The starting design is a 68-residue minibinder against a polymer-forming cytoskeletal protein from an unclassified Polaromonas.

Target sequence: MTATSTAFPAHAAGPSAFGAGATELAGSRPAPSLLVVANSEPSDARDRAIAPANPEIDQFIKDIDADKVLLIPAGVRIKSDLVSNGNAVVISGVVEGRINAGSAPVIVKQGGEVVGAIESDEYVVVAGTVTSVEKDGDAVVTKGLLILAATGSIKGTVAYGRQRAYEGGTLSGRAVPFAERTNA

Starting design: SIPPNVIRVTVESRLGLPAVERLARQLARIQRRNGGAFPKYRGRRARSAYVEQDPDDPDTYYIYIVLD

Predicted complex (target, then binder):
């Protein structure tokens, strides 16, 4: 009952042996040794036939209303800023521009890419790549939930209400709570 | 020139014209029914859309959205 930090062993002696700090540093590295072993090339052929790429995002995709979605398909690169106006945005291809989804969510699937920025009041899922145009510029802005999937990569500033990052996901830039963000 | 009542969006794709036409229909629907898929043209309603392939670059397409 005093294990309020059970998810992260801030005070537990055993977990601190491989260290919350050391583990976090190892977890933030591009290539943790455990993940490298799990990604062995010899088994990929068999696994690609039956395994989902990002099981952690499957429910978010299932919850998308197919009648209220803007799909950017794989193999397409669109060069425009976009406003979704109540449509979820699902990105398997490339968007070069700023996406404002308002109250609707944005999902960048594995292999998908945004070169610009994503805004959503609900949630943003990144399983692909988001890169800000300017070095310190916004990449993701949400007053809701930012989900950085295991395959996701973000370069730039992220602002969020809440965050969930999976092992393997990377952020190169600043992370700030949405409430503390200065307006741009 | 592009006429002031036409939005032109550049799209690169190796999927061919049908995939780009499907994307154009989604954008036009949002611009027609929801008041804007394009920030610079909020409140301007789409009347129609069409797609042209670049004559010199087969992987480049232009989506034209014609506004009221």
């Amino acid at each position: 009952m005093t294990a309020t930090s059970t998810a992260f062993p801030a005070h537990a002696a055993g977990p601190s042996a491989f260290g919350a700090g050391a583990t976090e540093l190892a977890g933030s590295r591009p290539a943790p040794s455990l993940l490298v072993v799990a990604n062995s090339e010899p088994s990929d052929a068999r696994d690609r036939a039956i395994a989902p790429a990002n099981p952690e995002i499957d429910q978010f995709i299932k919850d998308i209303d197919a009648d209220k979605v803007l799909l950017i398909p794989a193999g397409v690169r669109i060069k425009s800023d976009l406003v979704s106006n109540g449509n979820a945005v699902v990105i398997s291809g490339v968007v070069e521009g700023r996406i404002n989804a308002g109250s609707a969510p944005v999902i960048v699937k594995q292999g998908g890419e945004v070169v610009g920025a994503i805004e959503s009041d609900e949630y943003v899922v990144v399983a692909g790549t988001v890169t800000s145009v300017e070095k310190d510029g916004d990449a993701v802005v949400t007053k809701g939930l930012l989900i950085l999937a295991a395959t996701g990569s973000i370069k730039g500033t992220v602002a969020y209400g809440r965050q969930r990052a999976y092992e393997g996901g990377t952020l190169s830039g600043r992370a700030v709570p949405f409430a503390e963000r200065t307006n741009a | 020139s592009i006429p002031p009542n036409v939005i032109r969006v550049t799209v690169e794709s190796r999927l061919g014209l049908p995939a780009v036409e499907r994307l154009a229909r989604q954008l036009a629907r949002i611009q027609r029914r929801n008041g804007g898929a394009f920030p610079k043209y909020r409140g301007r309603r789409a009347r129609s859309a069409y797609v042209e392939q670049d004559p010199d670059d087969p992987d480049t397409y232009y989506i034209y959205i014609v506004l009221d």

The binder's first strand pairs with a target strand, with backbone hydrogen bonds from Thr10 to target Lys79 and from Glu12 to target Arg77. Glu12 also forms salt bridges with both, while binder Val9, Val11 and Leu23 gather around target Ile78. The binder's first helix covers target Leu70 with Gln26, Leu27 and Ile30, and the following loop runs along the target from Asp81 to Asn85. All structures and binding effects here are computed, not measured.

The first mutant, Q26L+R33E+R42T, is predicted to improve on the start. On the binder's helix, Gln26 touches target Leu70 and Leu71 and hydrogen-bonds to the Leu71 backbone. Leucine keeps only the Leu70 contact, and binder Leu27 loses its own. Position 33 has no steady target contact either way, and loop position 42 gives up a faint touch on target Val83. The contacts don't explain the gain, but all three changes go into the working design.

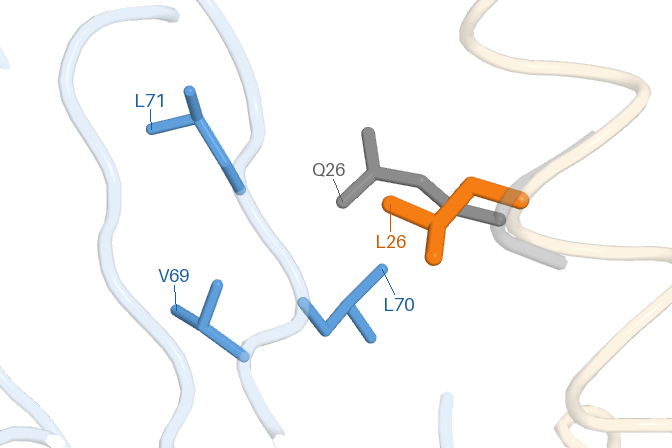
Q26L beside target Val69, Leu70 and Leu71, with the old side chain gray, the new one orange and target residues blue. Dashes in these pictures mark polar contacts in a single prediction; the description keeps to bonds found in a majority of the models.

With G35L+P39Y, modelled binding drops sharply, and no reliable pose emerges. Both changes fall in the binder's loop, where Gly35 grazes target Asn85 and Pro39 rests against target Asp81, Leu82 and Val83. Glycine permits unusual backbone angles and proline restricts them, so replacing both with bulky residues may spoil the loop's shape.

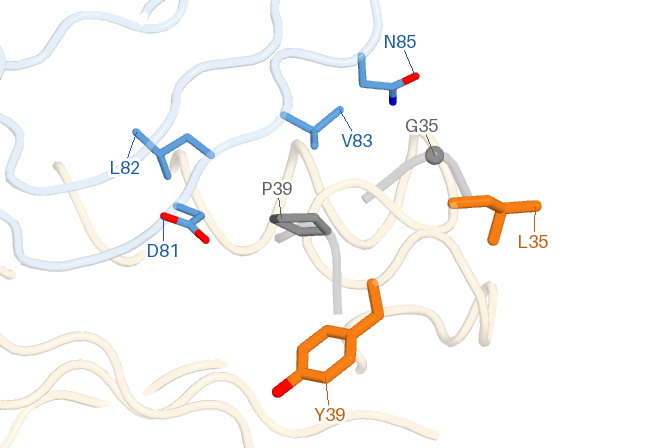
G35L+P39Y laid onto the earlier pose, with target Asp81, Leu82, Val83 and Asn85.

Predicted binding also deteriorates badly after R29N+F38Y, leaving the binder's placement uncertain. In the working design, helix residue Arg29 only brushes target Asp67 and Asn87, while loop residue Phe38 lies against target Leu82. An added hydroxyl could be awkward beside that leucine, though losing the long, charged arginine may matter too.

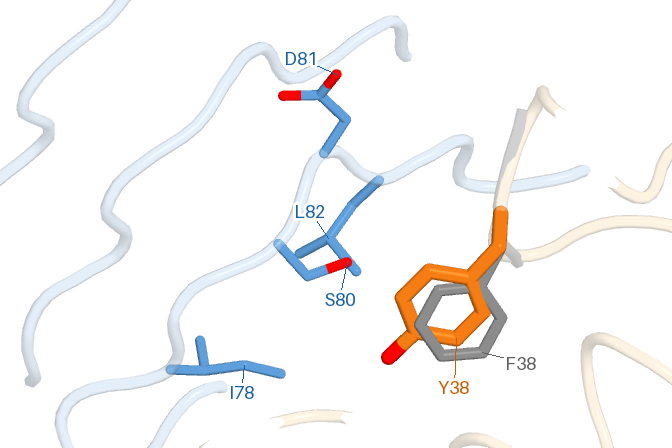
F38Y laid onto the earlier pose, near target Ile78, Ser80, Asp81 and Leu82.

Introducing L15I+A49V increases the predicted affinity. In the loop after the binder's first strand, Leu15 sits against target Gly75, whereas isoleucine meets target Val76. Binder Ser13 loses its hold on those residues, but Arg14 gains a backbone hydrogen bond with Gly75, and binder Leu23 and Leu27 settle against target Ile78 and Leu70, respectively. Position 49, on the second strand, has no steady contact before or after. The branched isoleucine may seat the loop better, although Val49 could help through the fold. Both are carried forward.

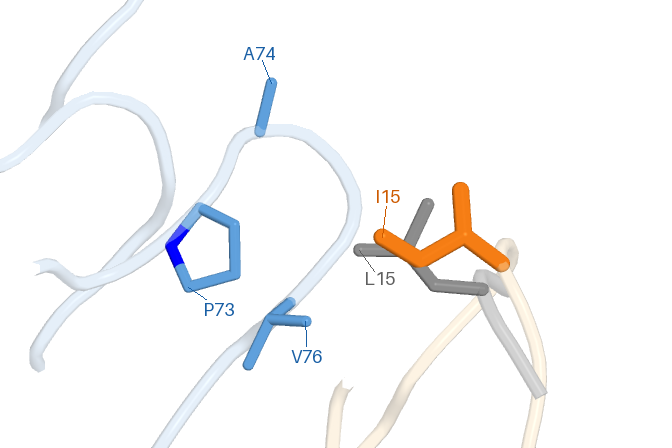
L15I with the old binder laid onto the new pose, near target Pro73, Ala74 and Val76.

The prediction for E12S+A37R is a steep decline from the working design, with no convincing pose. Serine can't reproduce the salt bridges from Glu12 to target Arg77 and Lys79. Binder Ala37 makes a backbone hydrogen bond with target Val83, and arginine might crowd that close approach. Either change could be responsible.

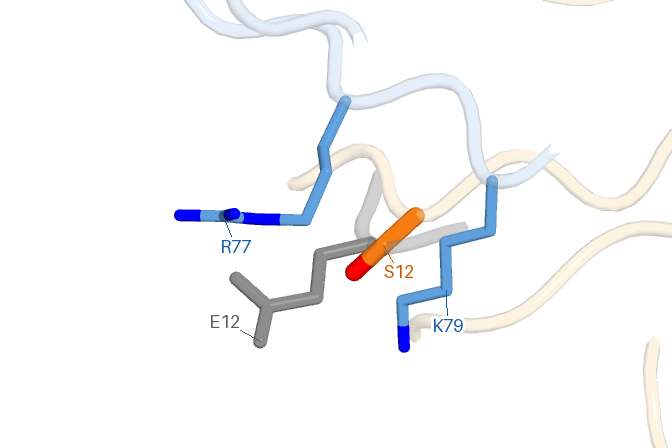
E12S next to target Arg77 and Lys79.

Try S13G+E21K and binding falls a long way, per the model, which can no longer dock the binder confidently. Ser13 makes only glancing contact with target Gly75 and Val76, and Glu21 on the helix has no steady partner, so the contacts say little. Glycine might loosen the strand's end, or the charge reversal might be unwelcome near the target's basic residues.

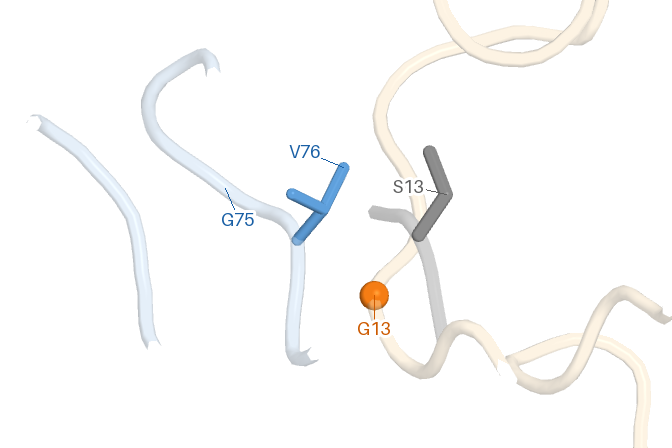
S13G beside target Gly75 and Val76.

Computed binding remains comparable after A19G+L26K. Lysine keeps the contact with target Leu70, presumably through its hydrocarbon stem, and adds a hydrogen bond to target Asn87. Glycine gives up the light touch of helix residue Ala19 on target Val76. Binder Ile15 picks up target Pro73, while Leu23 slips off target Ile78. Gains and losses may cancel, and the working design stays as it is.

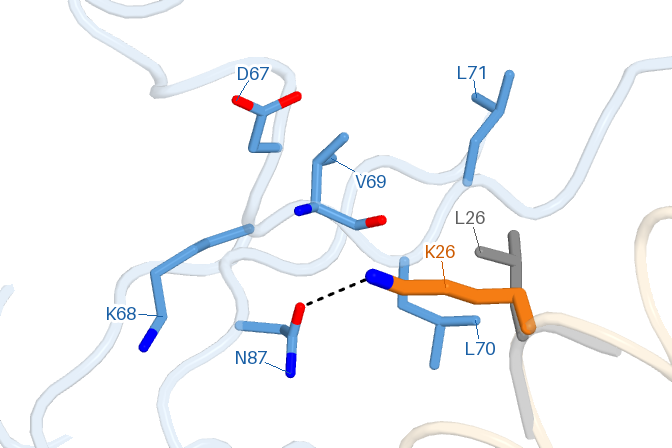
L26K with target Asp67 through Leu71 and Asn87.

Introducing I15L+E21Y lowers the expected affinity. Leucine returns from target Val76 to Gly75, and binder Ser13 recovers its earlier contacts. The Arg14 backbone bond to target Gly75 disappears, as does the packing of Leu23 on target Ile78. Position 21 still has no steady partner. This largely undoes the rearrangement seen with L15I, which argues for isoleucine, though the tyrosine's effect can't be separated out.

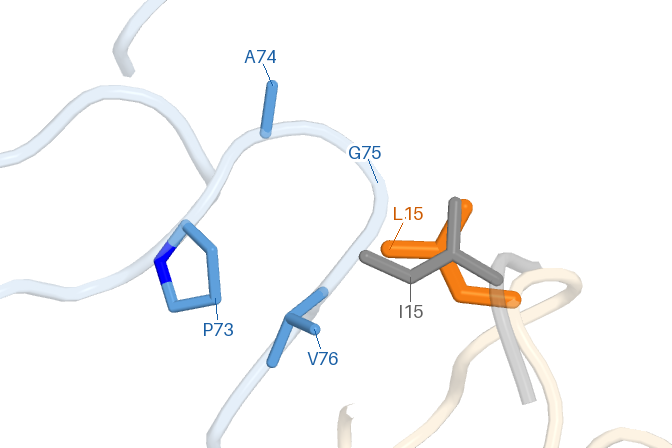
I15L beside target Pro73, Ala74, Gly75 and Val76.

For A19V+L27Q, the predicted affinity is far below that of the working design, and no dependable pose is found. Glutamine puts a polar amide where binder Leu27 meets target Leu70, a likely poor match. Valine also adds bulk where Ala19 skims target Val76, and it suits a helix less well.

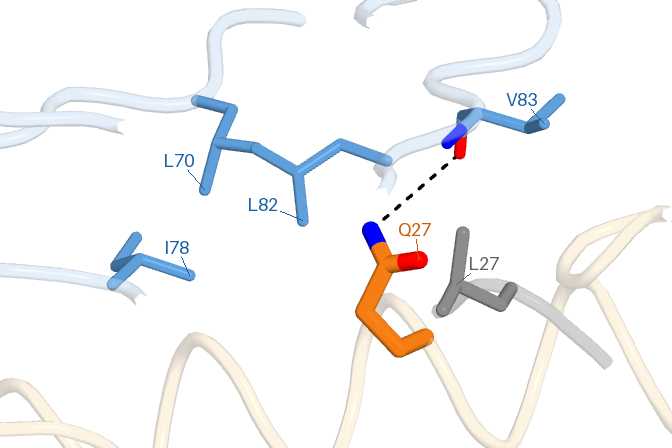
L27Q among target Leu70, Ile78, Leu82 and Val83.

With V11A+S13Q, modelled binding drops heavily and the pose becomes unreliable. Binder Val11 lies against target Ile78, so alanine would probably leave a gap and weaken the strand. Glutamine is also much longer than Ser13, which sits lightly against target Gly75 and Val76.

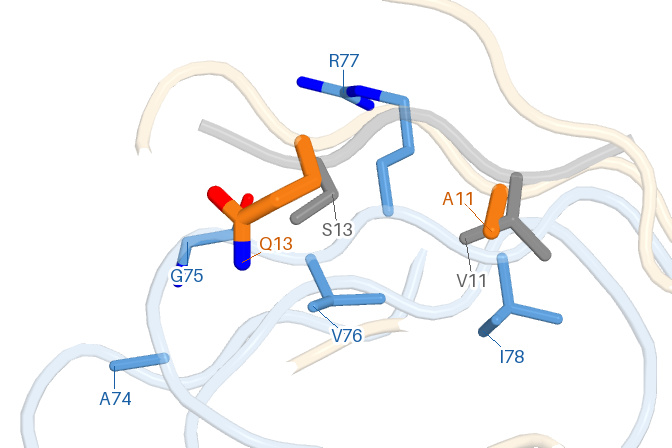
V11A+S13Q along target Ala74 through Ile78.

Predicted binding deteriorates greatly after E21L+R29S+N34D, again without a trustworthy pose. Binder Glu21 has no steady contact, and Arg29 grazes target Asp67, Val69 and Asn87. Loop residue Asn34 rests on target Asn85 and hydrogen-bonds to it through its own backbone, a bond aspartate could in principle keep. This is another large loss in a mutant lacking Arg29, which is suggestive but doesn't single it out.

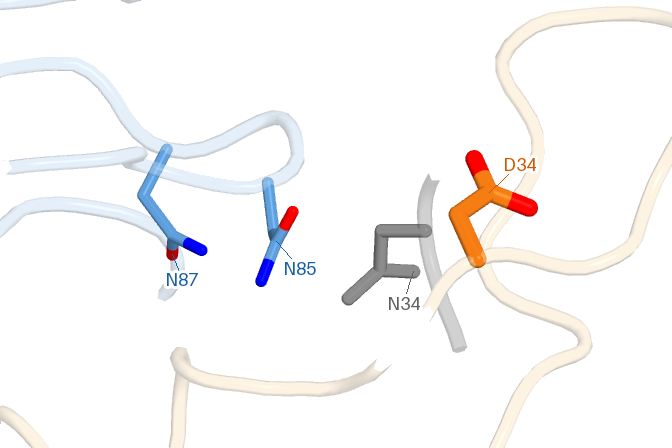
N34D near target Asn85 and Asn87.

Introducing Y50V+V51F cuts the computed affinity severely. Neither position, both on the binder's second strand, has a steady target contact before or after, so the interface offers no explanation. Swapping large and small side chains may disturb the fold that supports the binding surface.

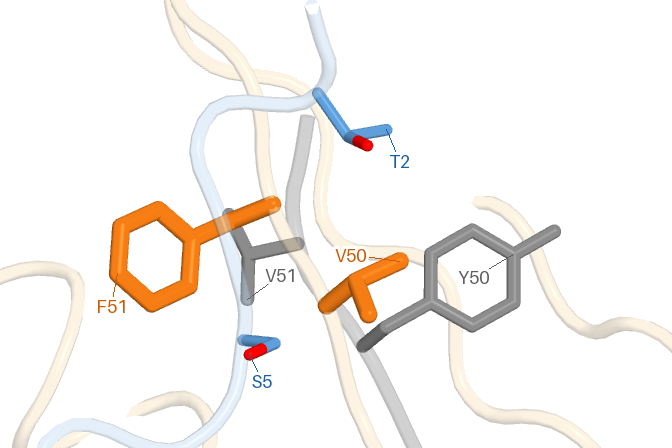
Y50V+V51F with target Thr2 and Ser5.

T10Y+L23S gives a large predicted decline from the working design. Tyrosine preserves both the backbone bond and the packing of Thr10 with target Lys79. Serine, however, trades the packing of Leu23 on target Ile78 for faint touches on Pro73, Val76 and Ile78. Binder Val9 also leaves Ile78, Glu12 stops packing against target Lys79, and Ile15 moves from target Val76 to Gly75, where Ser13 gains a hydrogen bond. A loosened hydrophobic cluster seems the likelier cause, though the tyrosine may contribute.

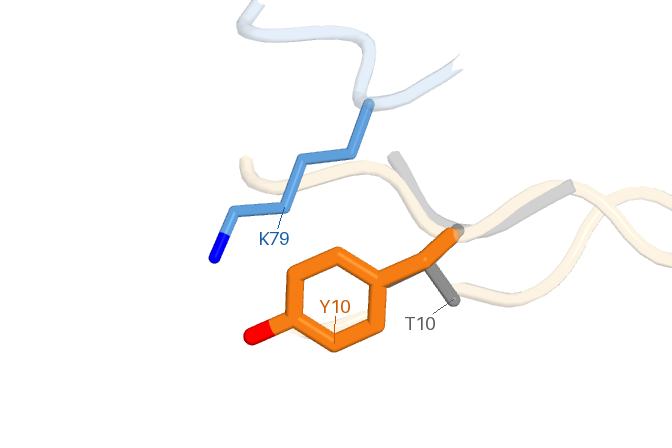
T10Y beside target Lys79.

Try E12L+G36S and binding drops, per the model. Leucine keeps the backbone bond and packing with target Arg77, but loses the salt bridges and the contact with target Lys79. In the binder's loop, Ser36 still hydrogen-bonds to target Asn85, though no longer through the backbone as Gly36 does. Together with the E12S mutant, this suggests that the negative charge at position 12 matters.

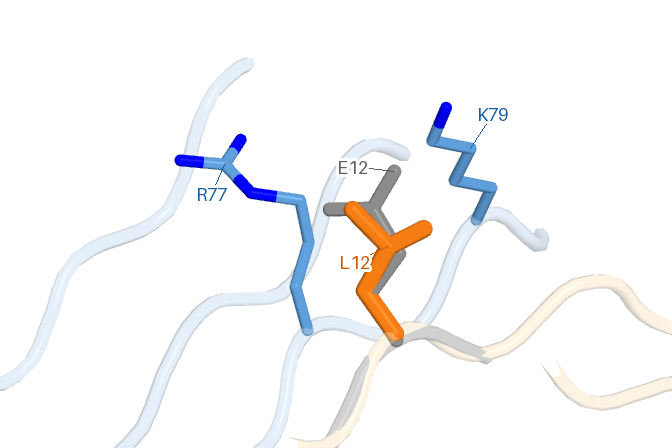
E12L next to target Arg77 and Lys79.

Predicted binding improves after L26Q+N34E, and the pose shifts. The restored Gln26 again touches target Leu70 and Leu71, and its amide bonds to the Leu71 backbone, which leucine's side chain cannot do. Glu34 stops packing on target Asn85 but keeps the backbone bond, and its long acidic side chain forms a salt bridge with target Lys68. Binder Arg29 regains a hydrogen bond to the target Val69 backbone. Both changes plausibly help, and both are kept. The earlier gain with Q26L may therefore have come from its companion changes.

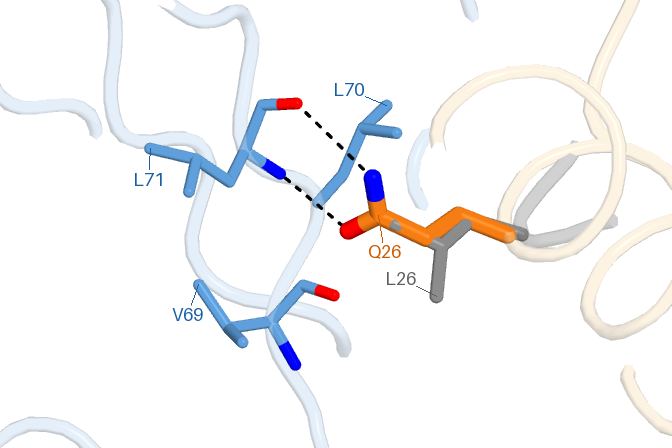
L26Q beside target Val69, Leu70 and Leu71.

That mutant is the best overall. It differs from the start by L15I+R33E+N34E+R42T+A49V and is predicted to bind far better, with a confidently modelled interface.

Final design: SIPPNVIRVTVESRIGLPAVERLARQLARIQREEGGAFPKYTGRRARSVYVEQDPDDPDTYYIYIVLD

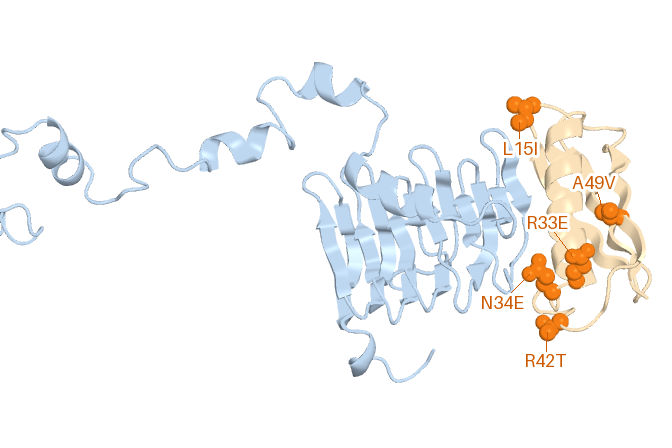
The whole final complex, with the target pale blue, the binder pale orange and side chains that differ from the start as orange spheres.

For this target, the predictions favor a binder strand paired with target Arg77 through Lys79, with glutamate at binder position 12 bridging those basic side chains. They favor aliphatic cover for the target's hydrophobic residues: Val9, Val11 and Leu23 on Ile78, Leu27 and Ile30 on Leu70, and Ile15 on Val76. Position 26 appears tolerant, but the best design uses glutamine to reach the target Leu71 backbone, alongside Arg29 bonding to target Val69 and Asn87 and Glu34 pairing with target Lys68. In the loop, small Gly36 and Ala37 make backbone bonds to target Asn85 and Val83, while Pro39 covers target Asp81 through Val83.

The predictions argue against removing the charge at 12, putting smaller or polar residues at 11, 23 or 27, and adding bulk to that loop. Be cautious too with Ser13, Arg29 and the Tyr50 and Val51 pair, even where direct contact is light or absent. Every mutant combines changes, so these preferences for individual positions remain inferences.